# Nanobody replacements at the surface of Sfp

The target is the 4'-phosphopantetheinyl transferase Sfp from Bacillales.

Target sequence: MTIEVYAVRLSGEPEAGIMQQLYDCVSEEKQAKAASLKQPEDQCRTLVGEALARWLIGQKWGLRPSDIRYIHNAYGKPSLDGFPNIHFNVSHSGEWVVCAISEQPVGIDIERQQYIDFSWSYHYFASEEAYDLQQRPFAERLPYFYDLWTLKESFIKQRGVGLSLPLDRFAVRVTSEGNPVLLHSPDLKEYWFKQYPVDGPYKLAVCGQERDFAEELTVLPFDTFVKSLVSVQPVS

Starting nanobody, numbered sequentially along the chain: QVQLVESGGGLVQAEGSLRLSCLVSGDGFSTGDVGWYRQAPGKQREFVARIKRGVLKTYADSVRGRFTISKDNSKKTLYLQMGSLQPEDTAVYYCRLDGKLDYWGQGTQVTVSS

Predicted starting complex, target first:
């Protein structure tokens, strides 16, 4: 089964009516999280994340909104109550909200590139990864760091284990051909990665237990996406 | 209940140094994303520095090379070491924990005189 990856690009603060529609489309837990955020942009990103996942699950598997009930594992990764073969994961950064869907466990991570302290960061990675960073020309180190970071985050999120998996217990590499690979793994399962280009200074990586990935990222314009949420509401 | 209490602010001369502390009570310090933000009078609150997943330290361009973020999980304390301070660094500095909910401290004033 093909892993599919969707993105919504945010275009500023939405109108109050649109924000209320987003609130109405998500769980009470997500509503509380969004209400706790001080910045409207942060509120919008977190609401769109759950709304996008719910909309995709409903479209892909034909579920009603009432069938989409989240449960969370010990590390906070959401899953669908009663549907063990439906897998999804959400990430957001800056102006982007992304979601991956699959019939196998999947993880996704998007990051806007920001200045980092390299002297601290590479001490927590596997020795192969630290070596690869040090061998890169200076100008390439920040982009490659975010390649590694998003790949490693997508792997951890696919496994749903949070901080219980140390970053030095597995290693990833982007080969000279541009292919992301797992160098060594903490278990005997097979894992696959794909990176997608995203407009702006972002890195986006997906990890799954399925080799077949959608060739391109599916970008949904924000206004089109919001209208799609309204059209899914039941008529009663 | 999660509470964040900042301390260590004050008046300092330009080129001077200050160390801010944020004591976090309640759950989420070790697992959440923690960071510092600041707000100068009449301006929007802006990002200063963050620790993601306990390891990834990111900084605003305006403070790179001058500020260092760190934390001590056993003391539940987040730190900001600020060096080479300039009058433009004058602001209220806020501690943030992004966990199950978004938690903020009350802020601590930093004033850098020329």
């Amino acid at each position: 089964m093909t892993i599919e990856v969707y993105a919504v690009r945010l275009s500023g603060e939405p109108e109050a009516g649109i924000m209320q529609q987003l609130y109405d489309c998500v769980s009470e837990e997500k509503q509380a999280k969004a209400a706790s955020l001080k910045q409207p942009e942060d509120q919008c990103r977190t609401l769109v994340g759950e709304a996008l996942a719910r909309w995709l699950i409903g479209q892909k598997w034909g579920l009603r909104p009432s069938d989409i009930r989240y449960i969370h594992n010990a590390y906070g990764k959401p899953s669908l109550d009663g549907f063990p073969n439906i897998h999804f994961n959400v990430s957001h950064s800056g102006e982007w909200v992304v979601c991956a869907i699959s019939e196998q466990p999947v993880g996704i991570d998007i990051e806007r590139q920001q200045y980092i302290d390299f002297s601290w960061s590479y001490h927590y990675f596997a020795s192969e990864e630290a070596y690869d960073l040090q061998q890169r020309p200076f100008a390439e180190r920040l982009p490659y760091f975010y390649d590694l970071w998003t790949l490693k985050e997508s792997f951890i999120k696919q496994r749903g284990v949070g901080l219980s998996l140390p970053l030095d217990r597995f290693a990833v590499r982007v080969t000279s051909e541009g292919n992301p690979v797992l160098l060594h793994s903490p278990d005997l399962k097979e894992y696959w990665f794909k990176q997608y280009p995203v407009d702006g200074p972002y890195k986006l990586a997906v990890c799954g237990q399925e080799r077949d990935f959608a060739e391109e990222l599916t970008v949904l314009p924000f206004d089109t996406f919001v209208k799609s949420l309204v059209s899914v509401q039941p008529v009663s | 209940q999660v509470q964040l209490v900042e301390s260590g602010g004050g008046l300092v001369q330009a080129e001077g140094s200050l160390r801010l502390s944020c004591l976090v009570s309640g759950d989420g310090f070790s697992t959440g994303d923690v960071g510092w933000y600041r707000q100068a009078p009449g301006k929007q609150r802006e990002f200063v520095a963050r620790i993601k997943r306990g390891v990834l330290k990111t900084y605003a361009d305006s403070v790179r090379g001058r500020f260092t973020i760190s934390k001590d999980n056993s003391k539940k304390t987040l730190y900001l070491q600020m060096g080479s301070l300039q009058p433009e660094d004058t602001a209220v500095y806020y501690c943030r924990l992004d966990g199950k909910l978004d938690y903020w401290g009350q802020g601590t004033q930093v004033t850098v005189s020329s």

All structures and binding outcomes here are computed predictions, with no measurements behind them.

## 1. D102E

If you try D102E in the binder's CDR3, what outcome for binding would you anticipate?

An improvement is predicted. Both residues hydrogen-bond to target S36 through their backbone and rest against target L37. Glutamate gives up packing on S36 but adds a hydrogen bond to the backbone of target K38, and binder R45 now packs against that lysine. The extra reach plausibly outweighs the like charge of nearby target D42. This variant becomes the reference, the design on which further replacements are made.

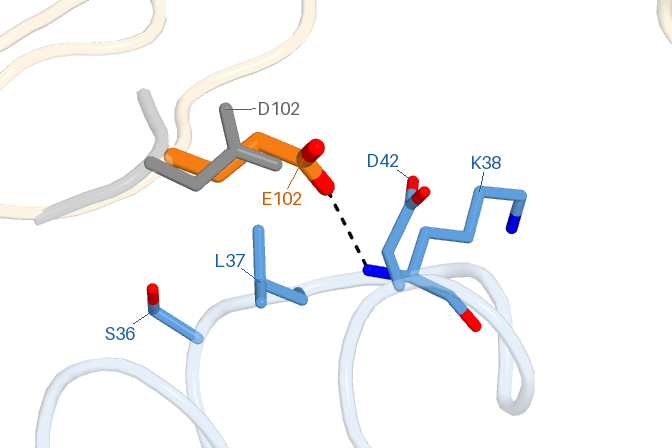
D102E beside target S36, L37, K38 and D42, with the old side chain gray, the new one orange and target residues blue. The close-ups each come from a single predicted structure, whose polar contacts are dashed; the discussion ignores those that don't recur across predictions.

## 2. L101Y

Is the L101Y variant predicted to bind the target more strongly?

No, it appears comparable. This CDR3 leucine lies against A32 and S36 on a target helix. Tyrosine covers both and extends to target K33, without evident benefit. The reference stays.

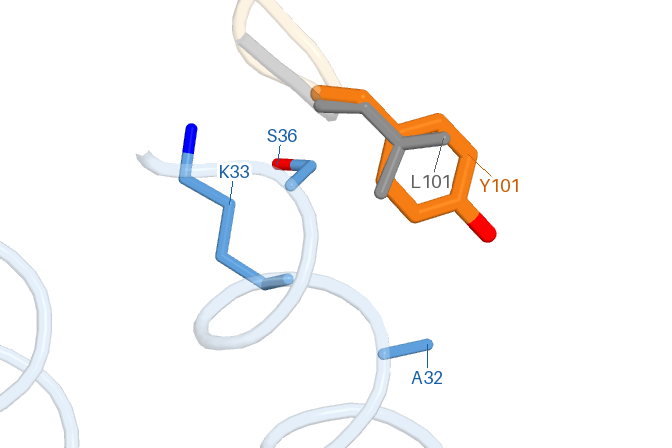
L101Y beside target A32, K33 and S36.

## 3. K52T/R53I/L56W/E102H

Good or bad for binding: K52T/R53I/L56W/E102H?

Bad, with a large predicted loss. In the reference, CDR2 residues K52 and R53 form salt bridges with target E111 and E153, respectively. Binder L56 sits among target Y124, F145 and W149, and binder E102 bonds to target S36 and K38. The variant cannot be placed reliably, so its contacts are unknown. Lost charge pairing and crowding by tryptophan are possible causes, but no replacement is isolated. None is kept.

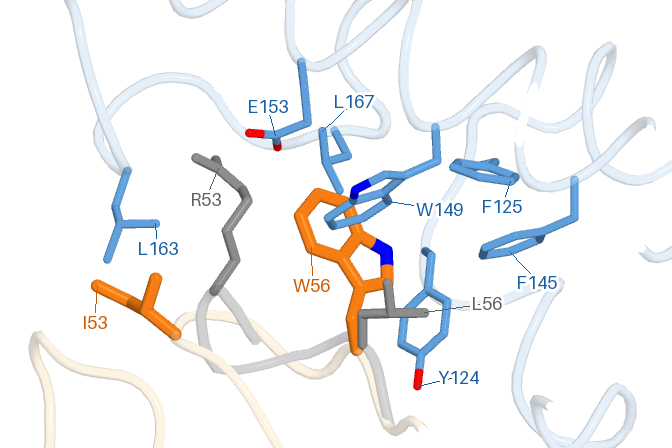
R53I and L56W, laid onto the reference pose, near target Y124, F145, W149, E153 and L163.

## 4. V55I/T58V/L101Y

What would you expect V55I/T58V/L101Y to do to binding?

The prediction is an improvement. In CDR2, I55 keeps valine's packing on target Y124 and W149 and reaches target L167, though the backbone hydrogen bond to Y124 goes. Binder V58 stays against target Q114 without threonine's hydrogen bond, and binder L56 picks up target I116. Binder Y101 again adds target K33.

Since L101Y alone makes little difference, the more hydrophobic CDR2 is a likely explanation, although the contributions cannot be separated. All three replacements enter the reference.

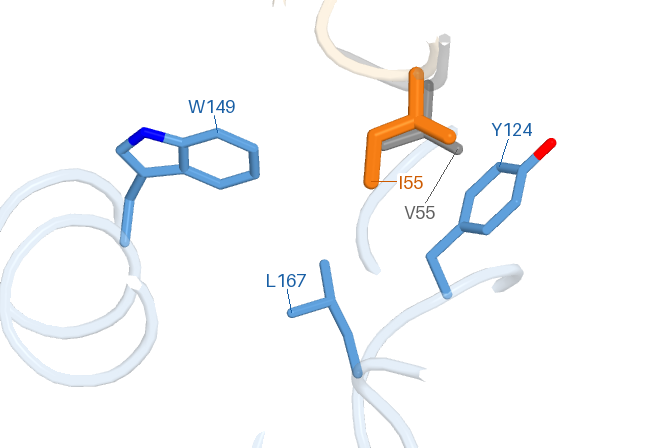
V55I beside target Y124, W149 and L167.

## 5. G54A

Is the G54A variant predicted to bind more strongly?

No, it looks much the same. This CDR2 glycine has no lasting contact with the target, and alanine only grazes target L163. The added methyl seems tolerated, but the reference keeps glycine.

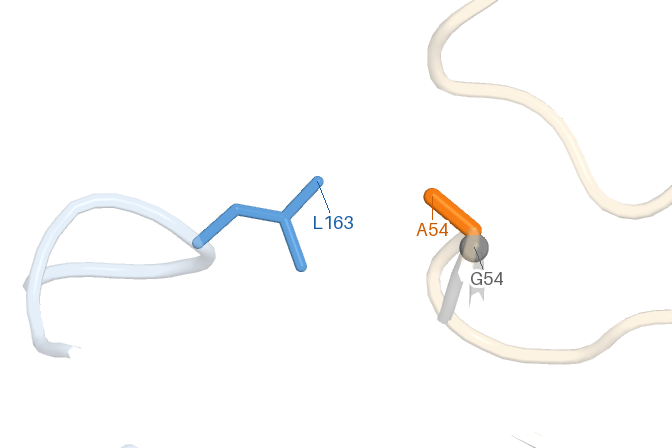
G54A beside target L163.

## 6. Y101T

Is Y101T good or bad for binding?

Bad: predicted binding falls sharply. Tyrosine lies across target A32, K33 and S36, whereas threonine scarcely reaches the latter two. Binder E102 also loses its backbone hydrogen bond to S36, and binder R45 stops packing on target K38. Since leucine and tyrosine both serve here, the helix probably needs more nonpolar surface than threonine offers. Y101 stays.

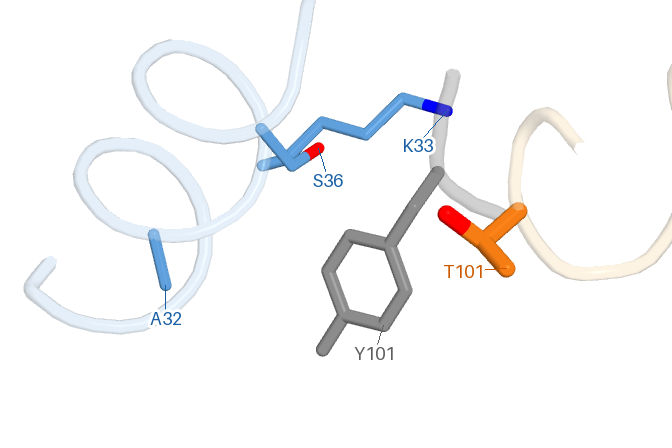
Y101T beside target A32, K33 and S36.

## 7. K57W/K100E/Y101V/E102H

If you try K57W/K100E/Y101V/E102H, what outcome would you anticipate?

A steep decline is predicted. In CDR2, W57 keeps lysine's contact with target W120 and adds a backbone hydrogen bond to target D117. In CDR3, where K100 only brushes target K33, E100 pairs with target K30 but approaches the like-charged target E29. Binder V101 rests on target K33 and L37, leaving A32 and S36. Binder H102 bonds to target D42 in place of S36 and K38.

Elsewhere, binder R45 leaves target K38 and binder R53 loses its bond to the backbone of target G162, while some new packing appears. Disturbing positions 101 and 102 may cost more than the new contacts return. The reference is unchanged.

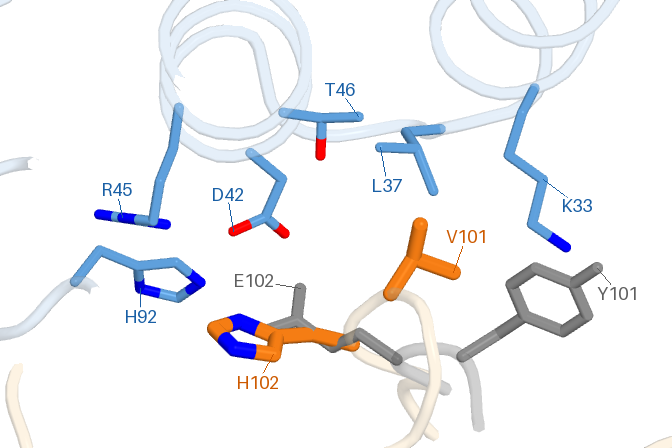
E102H and Y101V, with the old binder laid onto the new pose, near target K33, L37, D42, R45, T46 and H92.

## 8. I55F

Is I55F predicted to strengthen binding?

No, the two designs appear comparable. Phenylalanine meets the same target residues as isoleucine, Y124, W149 and L167, although binder R53 loses its hydrogen bond to target G162. This hydrophobic patch seems to accept either shape. The reference keeps I55.

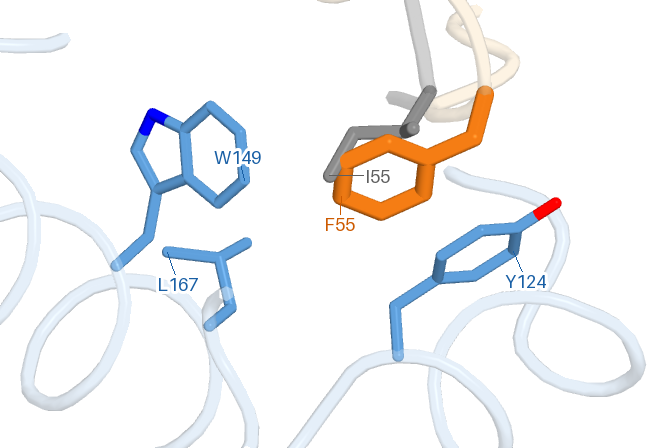
I55F beside target Y124, W149 and L167.

## 9. R50Q

Good or bad for binding: R50Q?

Neither, according to the prediction. This CDR2 arginine hydrogen-bonds to target Q114, while glutamine finds no steady partner. Binder R45 trades its contact with target K38 for a salt bridge to target D42, close to the target's own R45, and binder I55 loses target W149. The Q114 bond may be dispensable or offset by the rearrangement. R50 stays.

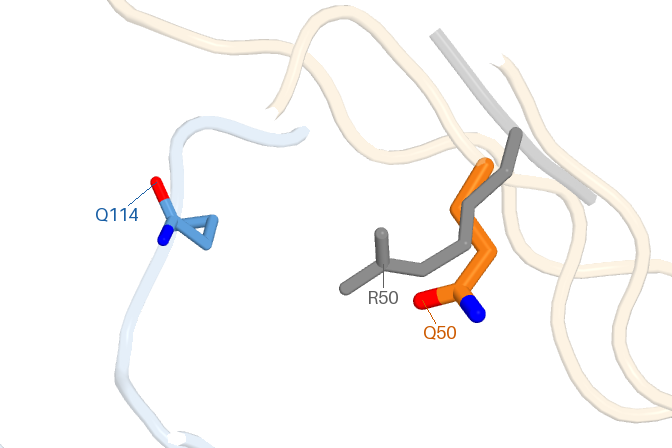
R50Q beside target Q114.

## 10. K52P/R53S/V58T

What outcome would you anticipate from K52P/R53S/V58T?

A large decline in predicted binding. Proline removes the salt bridge from binder K52 to target E111. Serine only skims target W149, E153 and L163, giving up arginine's packing, its salt bridge to E153 and its bond to target G162. Threonine makes glancing contacts where valine packs on target Q114, and binder R50 loses its bond to that residue.

Leaving the acidic patch unpaired is a plausible cause, though proline may also distort CDR2. The variant is set aside.

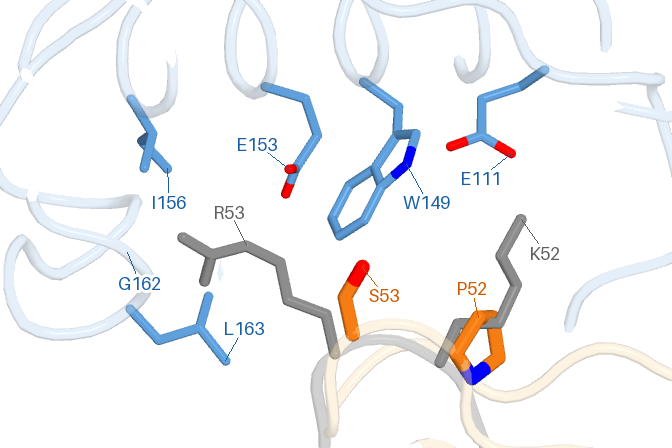
R53S and K52P near target E111, W149, E153, G162 and L163.

## 11. E102L

Is the E102L variant predicted to bind the target more strongly?

No, it is predicted to bind far more weakly. Leucine still rests on target L37, but the hydrogen bonds to target S36 and K38 disappear. Binder R45 also leaves K38, and binder R53 loses its bond to target G162. New packing by binder F47 on target Q114 and binder K52 on target W149 does not compensate. Glutamate's polar anchoring seems to matter more than any repulsion from target D42, and E102 stays.

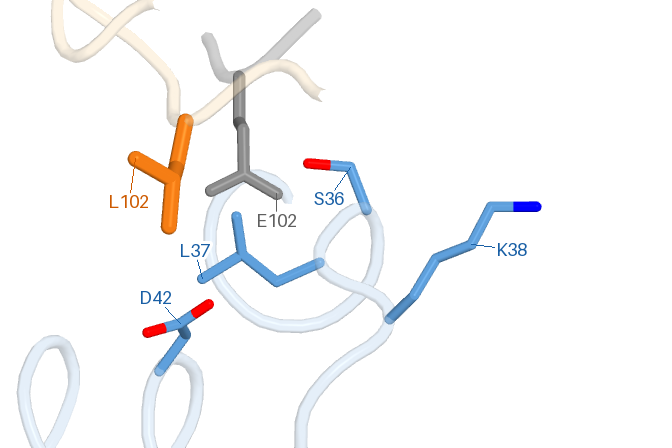
E102L beside target S36, L37, K38 and D42.

## 12. R50K/R53K/E102I

Is R50K/R53K/E102I good or bad for binding?

Bad, by a wide predicted margin. Binder K50 lacks arginine's bond to target Q114. Binder K53 preserves the salt bridge to target E153 and packing on target W149 and L163, but not the bond to target G162. Binder I102 lies against target K33, S36 and L37, retaining the backbone bond to S36 while losing the bond to target K38. Binder D98 and G99 both lose their polar links to K33.

Given the E102L result, position 102 is a reasonable suspect, though the lysines may contribute. The reference stands.

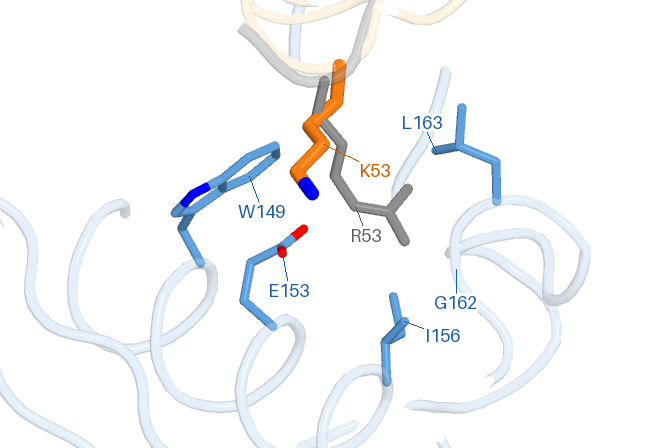
R53K near target W149, E153, I156, G162 and L163.

## 13. K57R

If you try K57R, what would you expect for binding?

Essentially no change is predicted. Lysine leans on target W120, while arginine makes only light contact with target Y115, I116, D117 and W120. It keeps the charge and finds no firm new partner, so the result is unsurprising. The replacement is not carried forward.

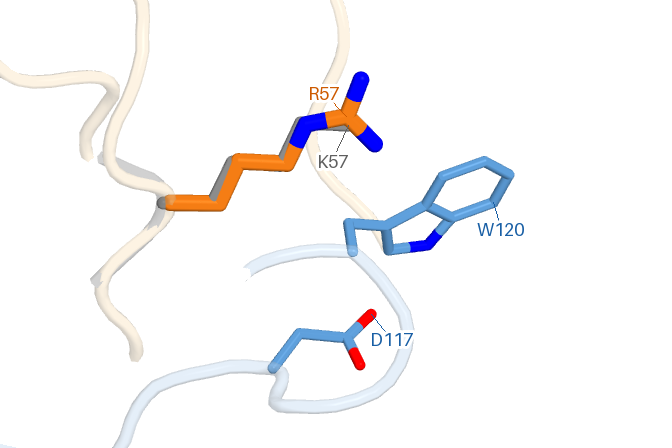
K57R beside target D117 and W120.

## 14. G28Y/K52H/G54A/K57P

Is the G28Y/K52H/G54A/K57P variant predicted to bind more strongly?

Yes, its computed binding is stronger. Binder H52 exchanges lysine's salt bridge to target E111 for a hydrogen bond and packs against both E111 and target W149. Binder R53 gains a salt bridge to target D109, leaving target G162 and L163 and approaching the positive target K157. Binder P57 keeps the contact with target W120, and binder A54 just brushes L163. Position 28, in CDR1, has no steady contact before or after.

Histidine may fit the acidic and aromatic surface better, and proline may stiffen the loop, but neither is tested alone. All four replacements enter the reference.

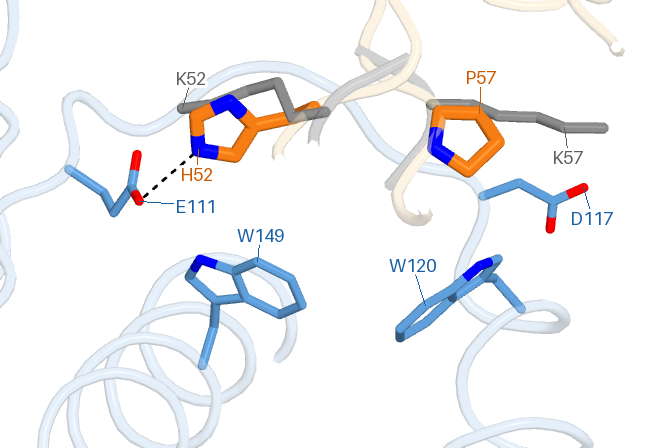
K57P and K52H near target E111, D117, W120 and W149.

## 15. R96E

Good or bad for binding: R96E?

Bad, as predicted binding weakens. This CDR3 arginine only lightly touches target L37 and D42. Glutamate makes no steady contact, and binder R50 loses its bond to target Q114. These small changes hardly explain the decline, though reversing the charge near D42 may be unfavorable. R96 stays.

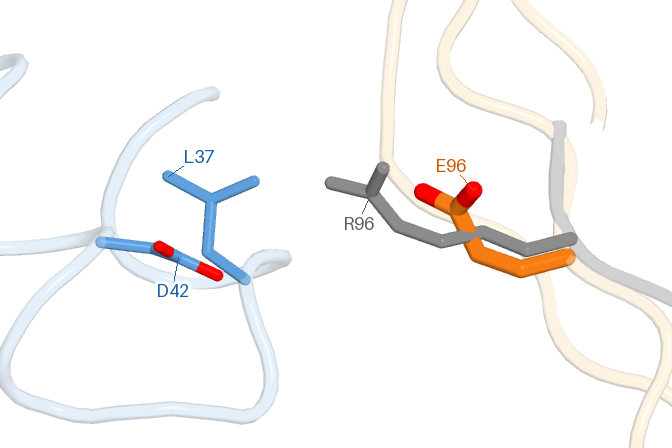
R96E beside target L37 and D42.

## What the predictions favor

The best design overall carries G28Y/K52H/G54A/V55I/K57P/T58V/L101Y/D102E. It is predicted to bind far better than the starting nanobody, with a confidently modelled interface.

Final sequence: QVQLVESGGGLVQAEGSLRLSCLVSGDYFSTGDVGWYRQAPGKQREFVARIHRAILPVYADSVRGRFTISKDNSKKTLYLQMGSLQPEDTAVYYCRLDGKYEYWGQGTQVTVSS

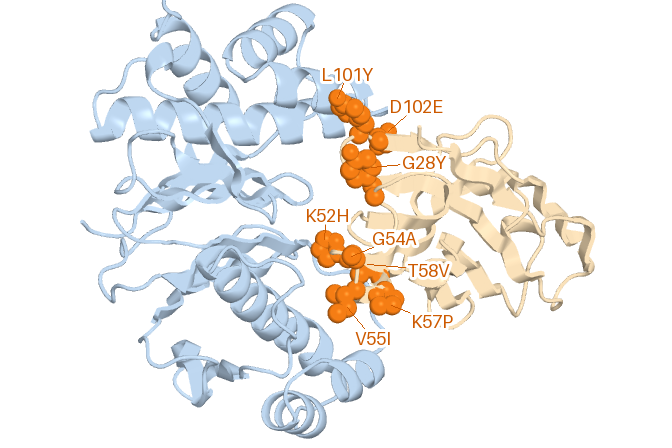
The final complex, with the target pale blue, the binder pale orange and side chains that differ from the start as orange spheres.

The predictions favor a binder that holds two regions of Sfp. At the first, CDR2 meets acidic and aromatic residues. Binder R53 pairs with target D109, E111 and E153, while histidine or lysine at binder position 52 engages E111. Hydrophobic side chains at binder positions 55 and 56 cover the patch around target Y124, F145 and W149, with isoleucine and phenylalanine comparable at 55. Binder P57 rests on target W120, and binder V58 and Y59 follow the target loop from Q114 to I116.

At the second, CDR3 holds the target stretch from A32 to K38. Binder D98 and G99 bond to target K33, and framework R45 and W104 pack on target K38. Here the predictions favor a large side chain such as tyrosine or leucine at binder position 101, and glutamate at 102 to reach the target backbone.

They argue against a small polar residue at 101, a nonpolar one at 102, a negative charge at 96, and removing the partners of the acidic patch at 52 and 53 together.